Researcher: The binder covers a patch of helices and loops on a gamma-glutamylcyclotransferase family protein from the mimosoid clade.

The target sequence is MVLTKVKMSELDVEVAGGKLDLIYTYGTLKKGFPNHHVLEDMIGKNDAVFRGSCMTIEQYPLVCGLYGVPYMIHLPGSGNRIKGELYGVTSRGLPQLDELEGLTMKHYERHRVRVAMEEGSAEELEAEAYFAHGSYGEALWKKRGQLGMSEYRLEDALDYMKMEQRAQYKSVVHELFEFVGSAPTNSGD

The starting 64-residue minibinder is NKLTPEQEERVEKKLDRIAELRASYKSMAESGRGGVTDEEYKEFMEFLDEIESRLQQQLKESQQ

Here is the predicted structure of the unmutated complex.
């Protein structure tokens, strides 16, 4: 086995497009999960590359909210180490993921995460992940009993309802505030 | 073993999701870009078969 670190400069995508952002995903974007087609399309356009399975070094809460949607919550040291996947993403591709994850709507937000790769010598890398937005994340953790998962599994994804299959009249963020029982104080602020 | 109408609808939606996951996984595997081995493909489909069978049995028992 080659030593353990896959350098960005060794990938055709890096050579063609410069540096890749490392994106850790734990939910519906994973291989075989309901939104993976977004990453598969990006891979076909040379905007992403699969880097391997990995696990967070720190513990984080991971719970399902509404519609079978998974939320990792930025409370390091709570919950579990989370199993997921690592992707390299071009600067052209990253805004597409940001849009999917609803950053402008404050559904998710990106934070740094350290991960250990499952293959090889458990190489440690810094990446970014989409966490529940801070406006509701802790309240969601409490609403779910502060008992998290270590992995969003295919069985969990069976409850996942895509945006097109939902009633399109309510934002998911608004529904999350109602679910957790907090008064909405950040309605688009 | 009787399900409410809401519970039956939820089971039926899960079965629809399984069909979607099968189709998307098959498409990814046929593209060659996903790096899916024959063994991974078999394991994925067998896992979905198991869940599907349990859900179908649940509906069958509820309707009797």
């Amino acid at each position: 086995m080659v030593l353990t670190k896959v350098k960005m400069s060794e990938l055709d995508v890096e050579v063609a497009g410069g540096k890749l952002d490392l994106i850790y995903t734990y939910g519906t974007l994973k291989k075989g999960f309901p939104n993976h087609h977004v990453l598969e399309d990006m891979i076909g356009k040379n905007d992403a590359v699969f880097r391997g399975s990995c696990m967070t070094i720190e513990q984080y809460p991971l719970v399902c909210g509404l519609y079978g949607v998974p939320y990792m919550i930025h409370l390091p040291g709570s919950g579990n180490r989370i199993k997921g996947e690592l992707y390299g993403v071009t600067s052209r591709g990253l805004p597409q993921l940001d849009e999917l994850e609803g950053l402008t709507m404050k559904h998710y937000e990106r934070h740094r995460v350290r991960v250990a790769m499952e293959e090889g010598s458990a190489e440690e890398l810094e990446a970014e992940a989409y966490f529940a937005h801070g406006s509701y994340g802790e309240a969601l953790w409490k609403k779910r009993g502060q008992l998290g998962m270590s992995e969003y599994r295919l069985e969990d994804a069976l409850d996942y309802m895509k945006m097109e299959q939902r009633a399109q009249y309510k934002s998911v963020v608004h529904e999350l505030f109602e679910f957790v029982g907090s008064a909405p104080t950040n309605s688009g602020d | 073993n009787k399900l409410t109408p809401e519970q039956e609808e939820r089971v039926e939606k899960k079965l629809d999701r399984i069909a979607e996951l099968r189709a998307s996984y098959k498409s990814m595997a046929e593209s060659g870009r996903g790096g899916v081995t024959d063994e991974e493909y078999k394991e994925f489909m067998e896992f979905l078969d198991e869940i599907e069978s349990r859900l179908q049995q649940q509906l069958k028992e509820s309707q009797q």

How do they meet?

Modeller: Two binder helices and their connecting loop lie across two target stretches, roughly K31 to G44 and L154 to Q165, which mix charged and hydrophobic side chains. Every structure and outcome here is computed, not measured.

Researcher: What does E20D do in the binder's first helix?

Modeller: It is predicted to weaken binding. E20 only grazes target Q165, yet the shorter aspartate leaves no reliable pose. So faint a contact does not explain the loss.

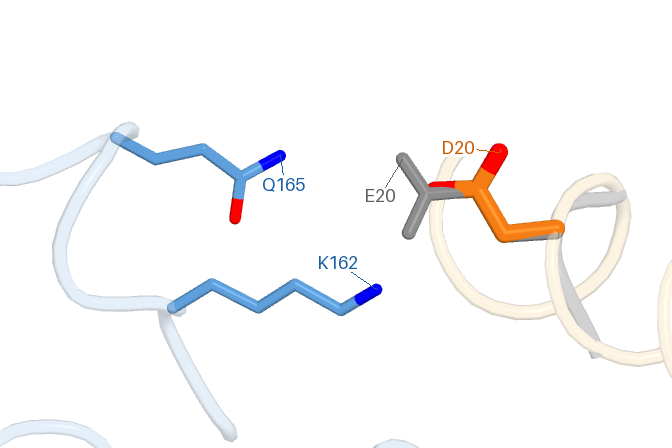
E20D overlaid on the earlier pose near target K162 and Q165, with the old side chain gray, the new orange and target residues blue. In every panel, a dashed line is a polar contact in that particular model; the text goes by what most predictions agree on, which may be fewer bonds.

Researcher: And E20A?

Modeller: Also a predicted loss, again without a dependable pose. Alanine favors helices and aspartate keeps the charge, so neither property alone seems enough to replace glutamate.

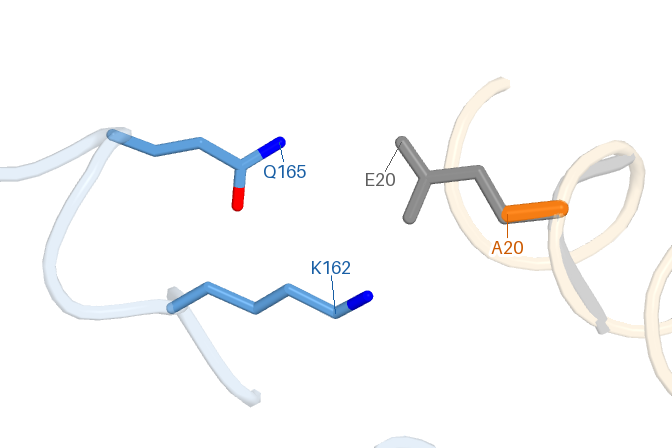
E20A overlaid on the earlier pose near target K162 and Q165.

Researcher: What about K13R, in the same helix?

Modeller: That is a better predicted binder and becomes the running best. Lysine merely brushes target M161, whereas arginine packs against it, perhaps through its longer reach and flat tip. Binder R10 also gains a salt bridge to target D159.

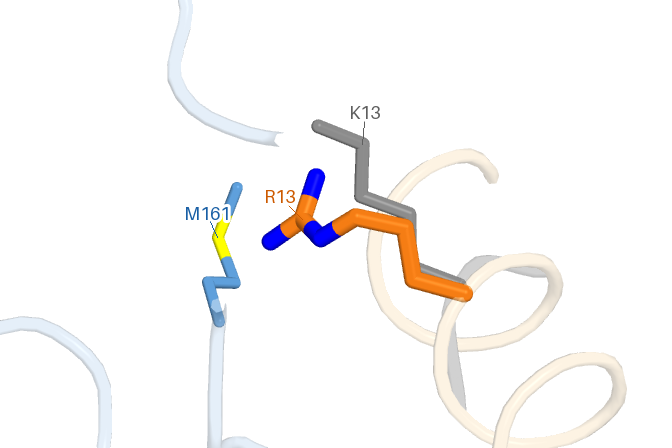
K13R beside target M161.

Researcher: How does L21W fare, further along?

Modeller: It is predicted to be very damaging, so L21 stays. Leucine rests on the target loop at F33 and P34, while tryptophan yields no convincing placement. Its bulky rings probably do not fit there.

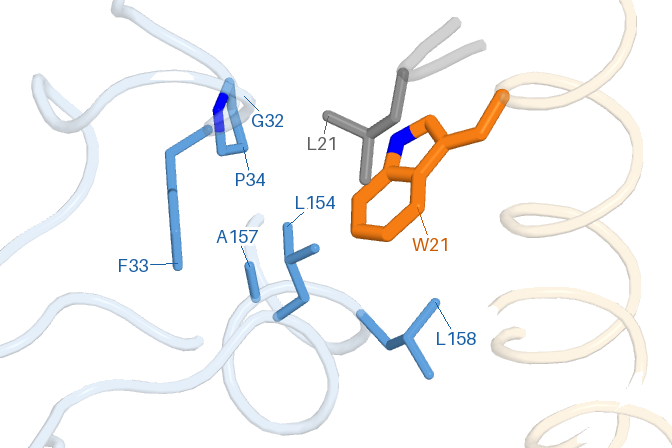
L21W near target F33, P34, L154 and L158.

Researcher: And K14R, also in the first helix?

Modeller: This is predicted to strengthen binding and joins K13R in the running best. Lysine packs on target L158 and pairs with D159. Arginine does the same and adds a salt bridge to E155, plausibly because its broad charged group can span both acids. Elsewhere, binder L48 picks up target L154, and binder I51 loses L158.

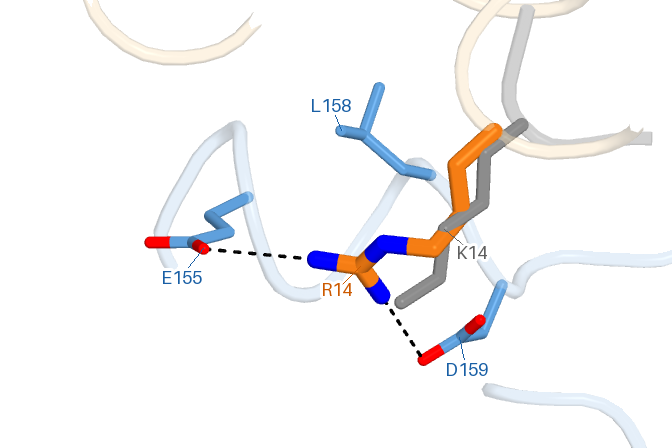
K14R with target E155, L158 and D159.

Researcher: What happens with G34A in the binder's loop?

Modeller: It is predicted to be tolerated, with no real change, and is not kept. Either residue hydrogen-bonds to target K31 through its own backbone, which needs no particular side chain.

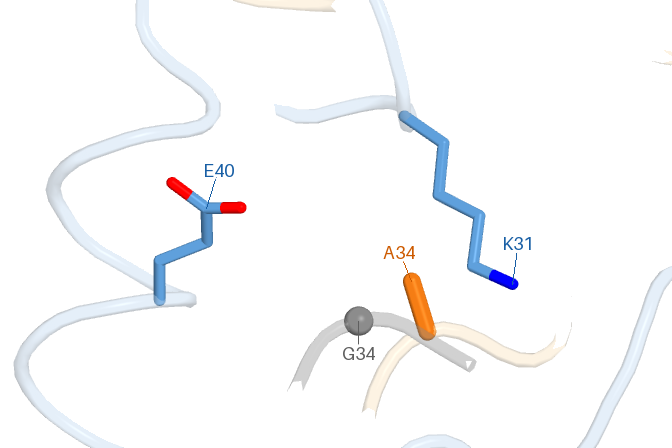
G34A near target K31 and E40.

Researcher: What of R17E, in the first helix?

Modeller: A large predicted loss. R17 packs on target L158 and hydrogen-bonds to Q165 and the backbone of Y160. With glutamate, no trustworthy pose emerges. It cannot donate hydrogen bonds, and its negative charge may be unwelcome near the target's acidic stretch.

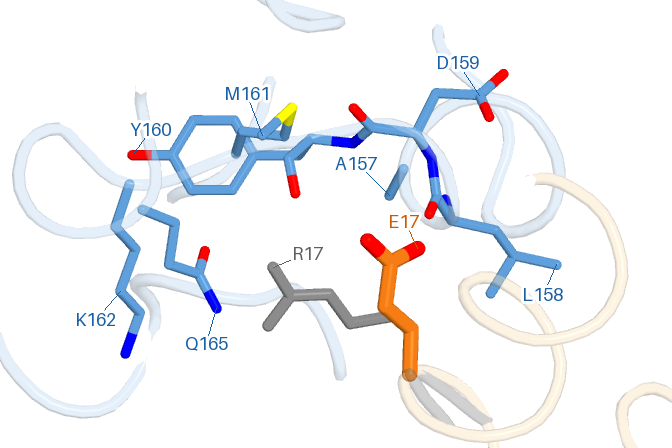
R17E overlaid on the earlier pose near target L158, D159, Y160 and Q165.

Researcher: And L21E?

Modeller: That candidate is a far poorer predicted binder. Leucine in the running best contacts target P34 and L154, while glutamate gives no settled pose. Putting a charge between those hydrophobic side chains is probably costly.

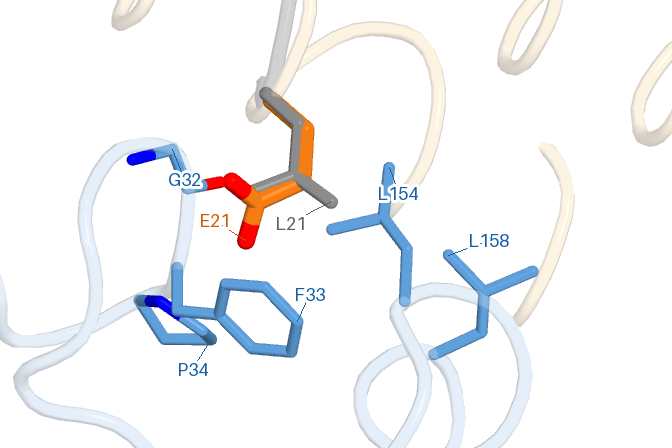
L21E overlaid on the earlier pose near target P34 and L154.

Researcher: How about R14S/Y25V/M28F, all in the first helix?

Modeller: Together they are predicted to weaken binding sharply, leaving no reliable pose. Serine cannot reproduce R14's salt bridges to target E155 and D159. Valine shortens the side chain lying on target G32, and rigid phenylalanine replaces the flexible methionine on target K31 and E40. Any of these could be responsible.

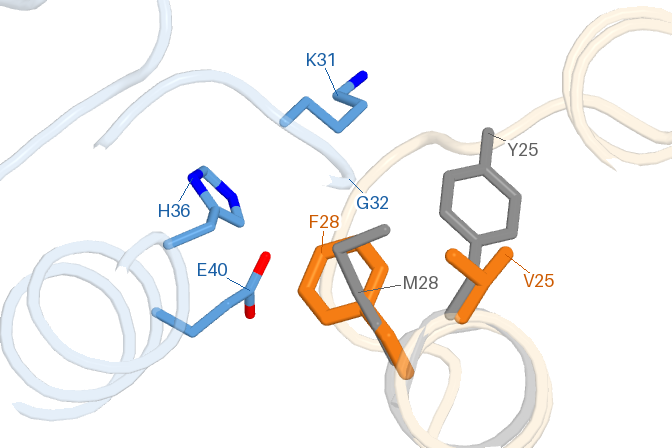
Y25V and M28F overlaid on the earlier pose near target K31, G32 and E40.

Researcher: And E9A/Y25Q/R33L, across the first helix and loop?

Modeller: The combination is predicted to be severely damaging. Position 9 has no consistent target contact either way. Glutamine scarcely reaches target G32, where tyrosine packs, and leucine lies on target E40 in place of arginine's contact with G44. Binder F44 shifts from target L154 to K31. Losing a flat ring against glycine may matter, but that substitution is not isolated.

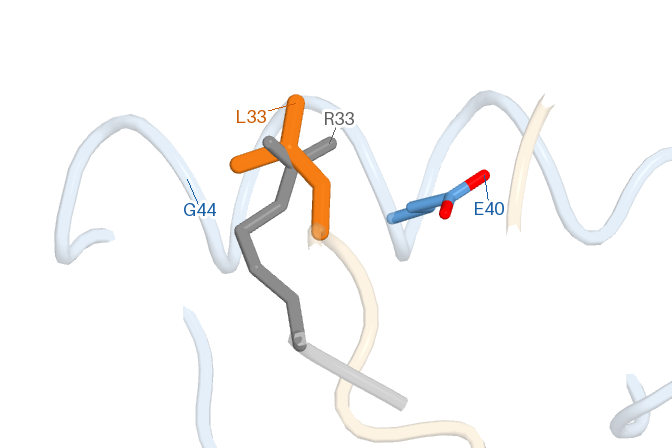
R33L near target E40 and G44.

Researcher: What does R17I do?

Modeller: Predicted binding is essentially unchanged, and R17 stays. Isoleucine gives up the hydrogen bonds but packs on target L158 and Y160. Among other shifts, binder E20 pairs with target K162, and binder L48 leaves L154. Set beside R17E, this suggests that positive charge is dispensable if packing is preserved.

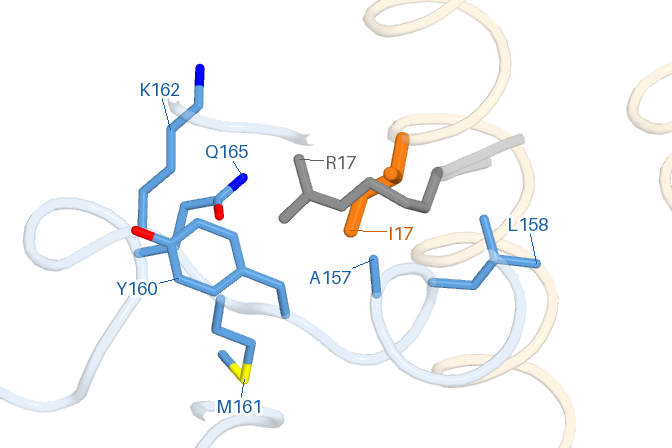
R17I with target L158, Y160, K162 and Q165.

Researcher: What about S27R/G34A/V36M, in and just before the loop?

Modeller: A predicted gain, and all three enter the running best. Positions 27 and 36 go from no steady contact to light touches, arginine on target E40 and methionine on G32. A34 packs on target I43 in place of glycine's backbone bond to K31. Binder Y25 gains a hydrogen bond to the G32 backbone, while L21 loses target L154. G34A alone is neutral, so the benefit presumably involves the other substitutions.

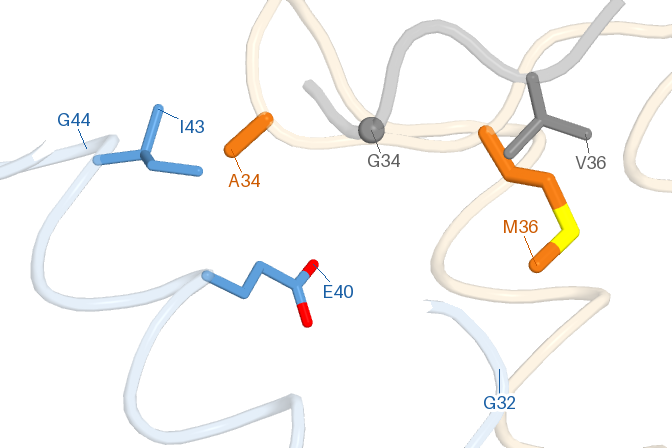
G34A and V36M near target G32, E40 and I43.

Researcher: And E40I, in the binder's second helix?

Modeller: It is a poorer predicted binder and is dropped. Binder E40 packs against target K31 and forms a salt bridge with it, whereas isoleucine makes no lasting contact. That lysine appears to favor an acidic partner.

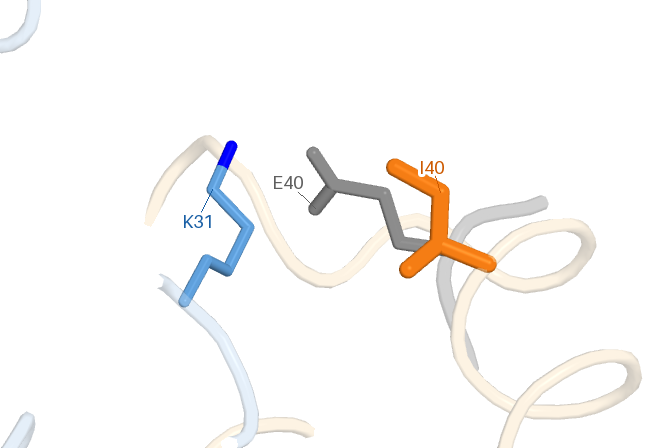
Binder E40I beside target K31.

Researcher: How does I51A fare, further down that helix?

Modeller: It is predicted to be advantageous and is carried forward. Isoleucine packs on target E155, while alanine only skims L158. Binder F47 now reaches L158, and R17 reaches target P34. Removing bulk beside an acid may let the neighbors settle closer.

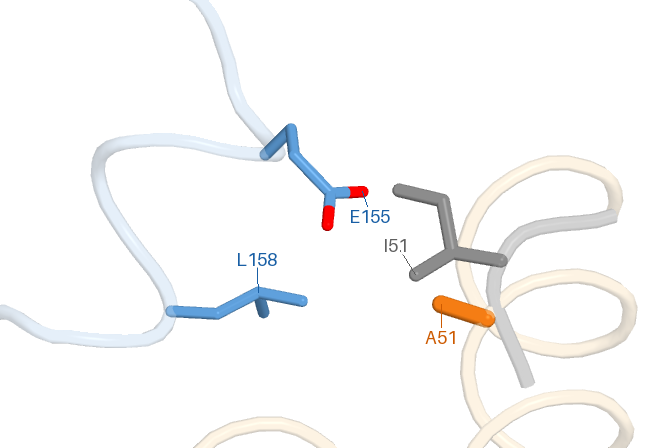
I51A near target E155 and L158.

Researcher: What about R14N/E40R/L48I, spanning both helices?

Modeller: The predicted loss is large, with no credible pose. Asparagine lacks the charge and reach R14 uses at target E155, L158 and D159. E40R puts a positive charge opposite target K31. Binder L48 has no steady contact to lose, so the charge changes are likelier causes, though their effects cannot be separated.

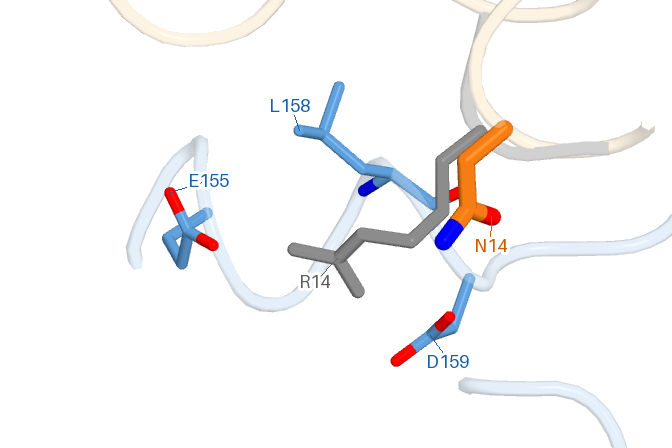
R14N overlaid on the earlier pose near target E155, L158 and D159.

Researcher: And E20Q/R33Y/F44V, in both helices and the loop?

Modeller: This candidate is predicted to weaken binding and is set aside. Position 20 makes no steady contact before or after. Tyrosine trades R33's salt bridge and hydrogen bond to target E40 for packing on K31, H36 and E40 and a hydrogen bond to H36. Valine touches target L154, where F44 covers K31 and G32. Binder L21 and Y25 also gain L154, Y25 switches its hydrogen bond from G32 to K31, and R14 loses target E155. The new contacts apparently do not repay the lost ones.

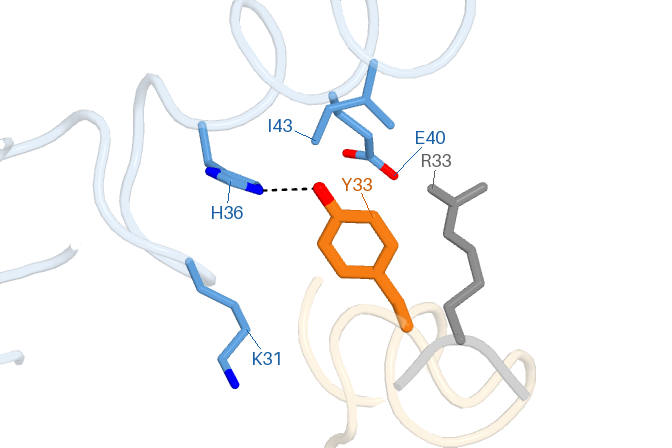
R33Y near target K31, H36 and E40, with the old binder overlaid on the new pose.

Researcher: Which design comes out best overall?

Modeller: The one carrying K13R/K14R/S27R/G34A/V36M/I51A, a far better predicted binder than the start, with a confidently modelled interface.

Its sequence is NKLTPEQEERVERRLDRIAELRASYKRMAESGRAGMTDEEYKEFMEFLDEAESRLQQQLKESQQ

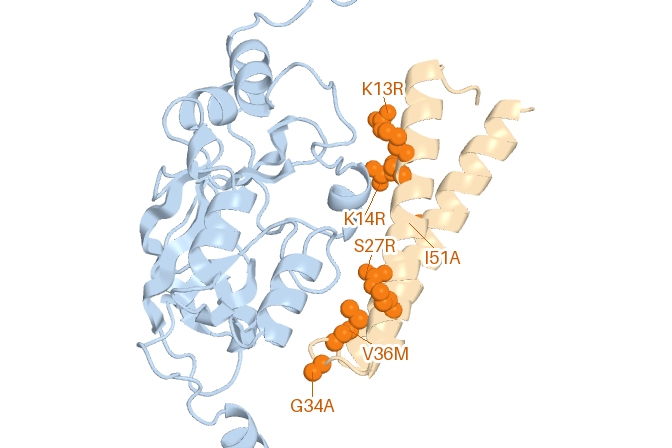
The final complex, with the target pale blue, the binder pale orange and side chains that differ from the start as orange spheres.

Researcher: So what does this target want from a binder?

Modeller: The predictions favor hydrophobic packing flanked by matched charges. Target E155 and D159 are met by binder R10, R14 and R54, with arginine preferred to lysine at 14, and likewise at 13 against target M161. At the other end, binder E40 pairs with target K31, and binder R33 with target E40.

In between, they favor leucine at 21 on target P34, a side chain at 17 that packs on L158 and Y160, and a small residue at 51. Binder I18 and F47 also cover target L158, and Y25 and F44 lie on G32, though their individual contributions are not isolated.

The predictions argue against glutamate at 17 or 21, tryptophan at 21, removing the acid at binder position 40, and aspartate or alanine at 20, however little that position seems to touch.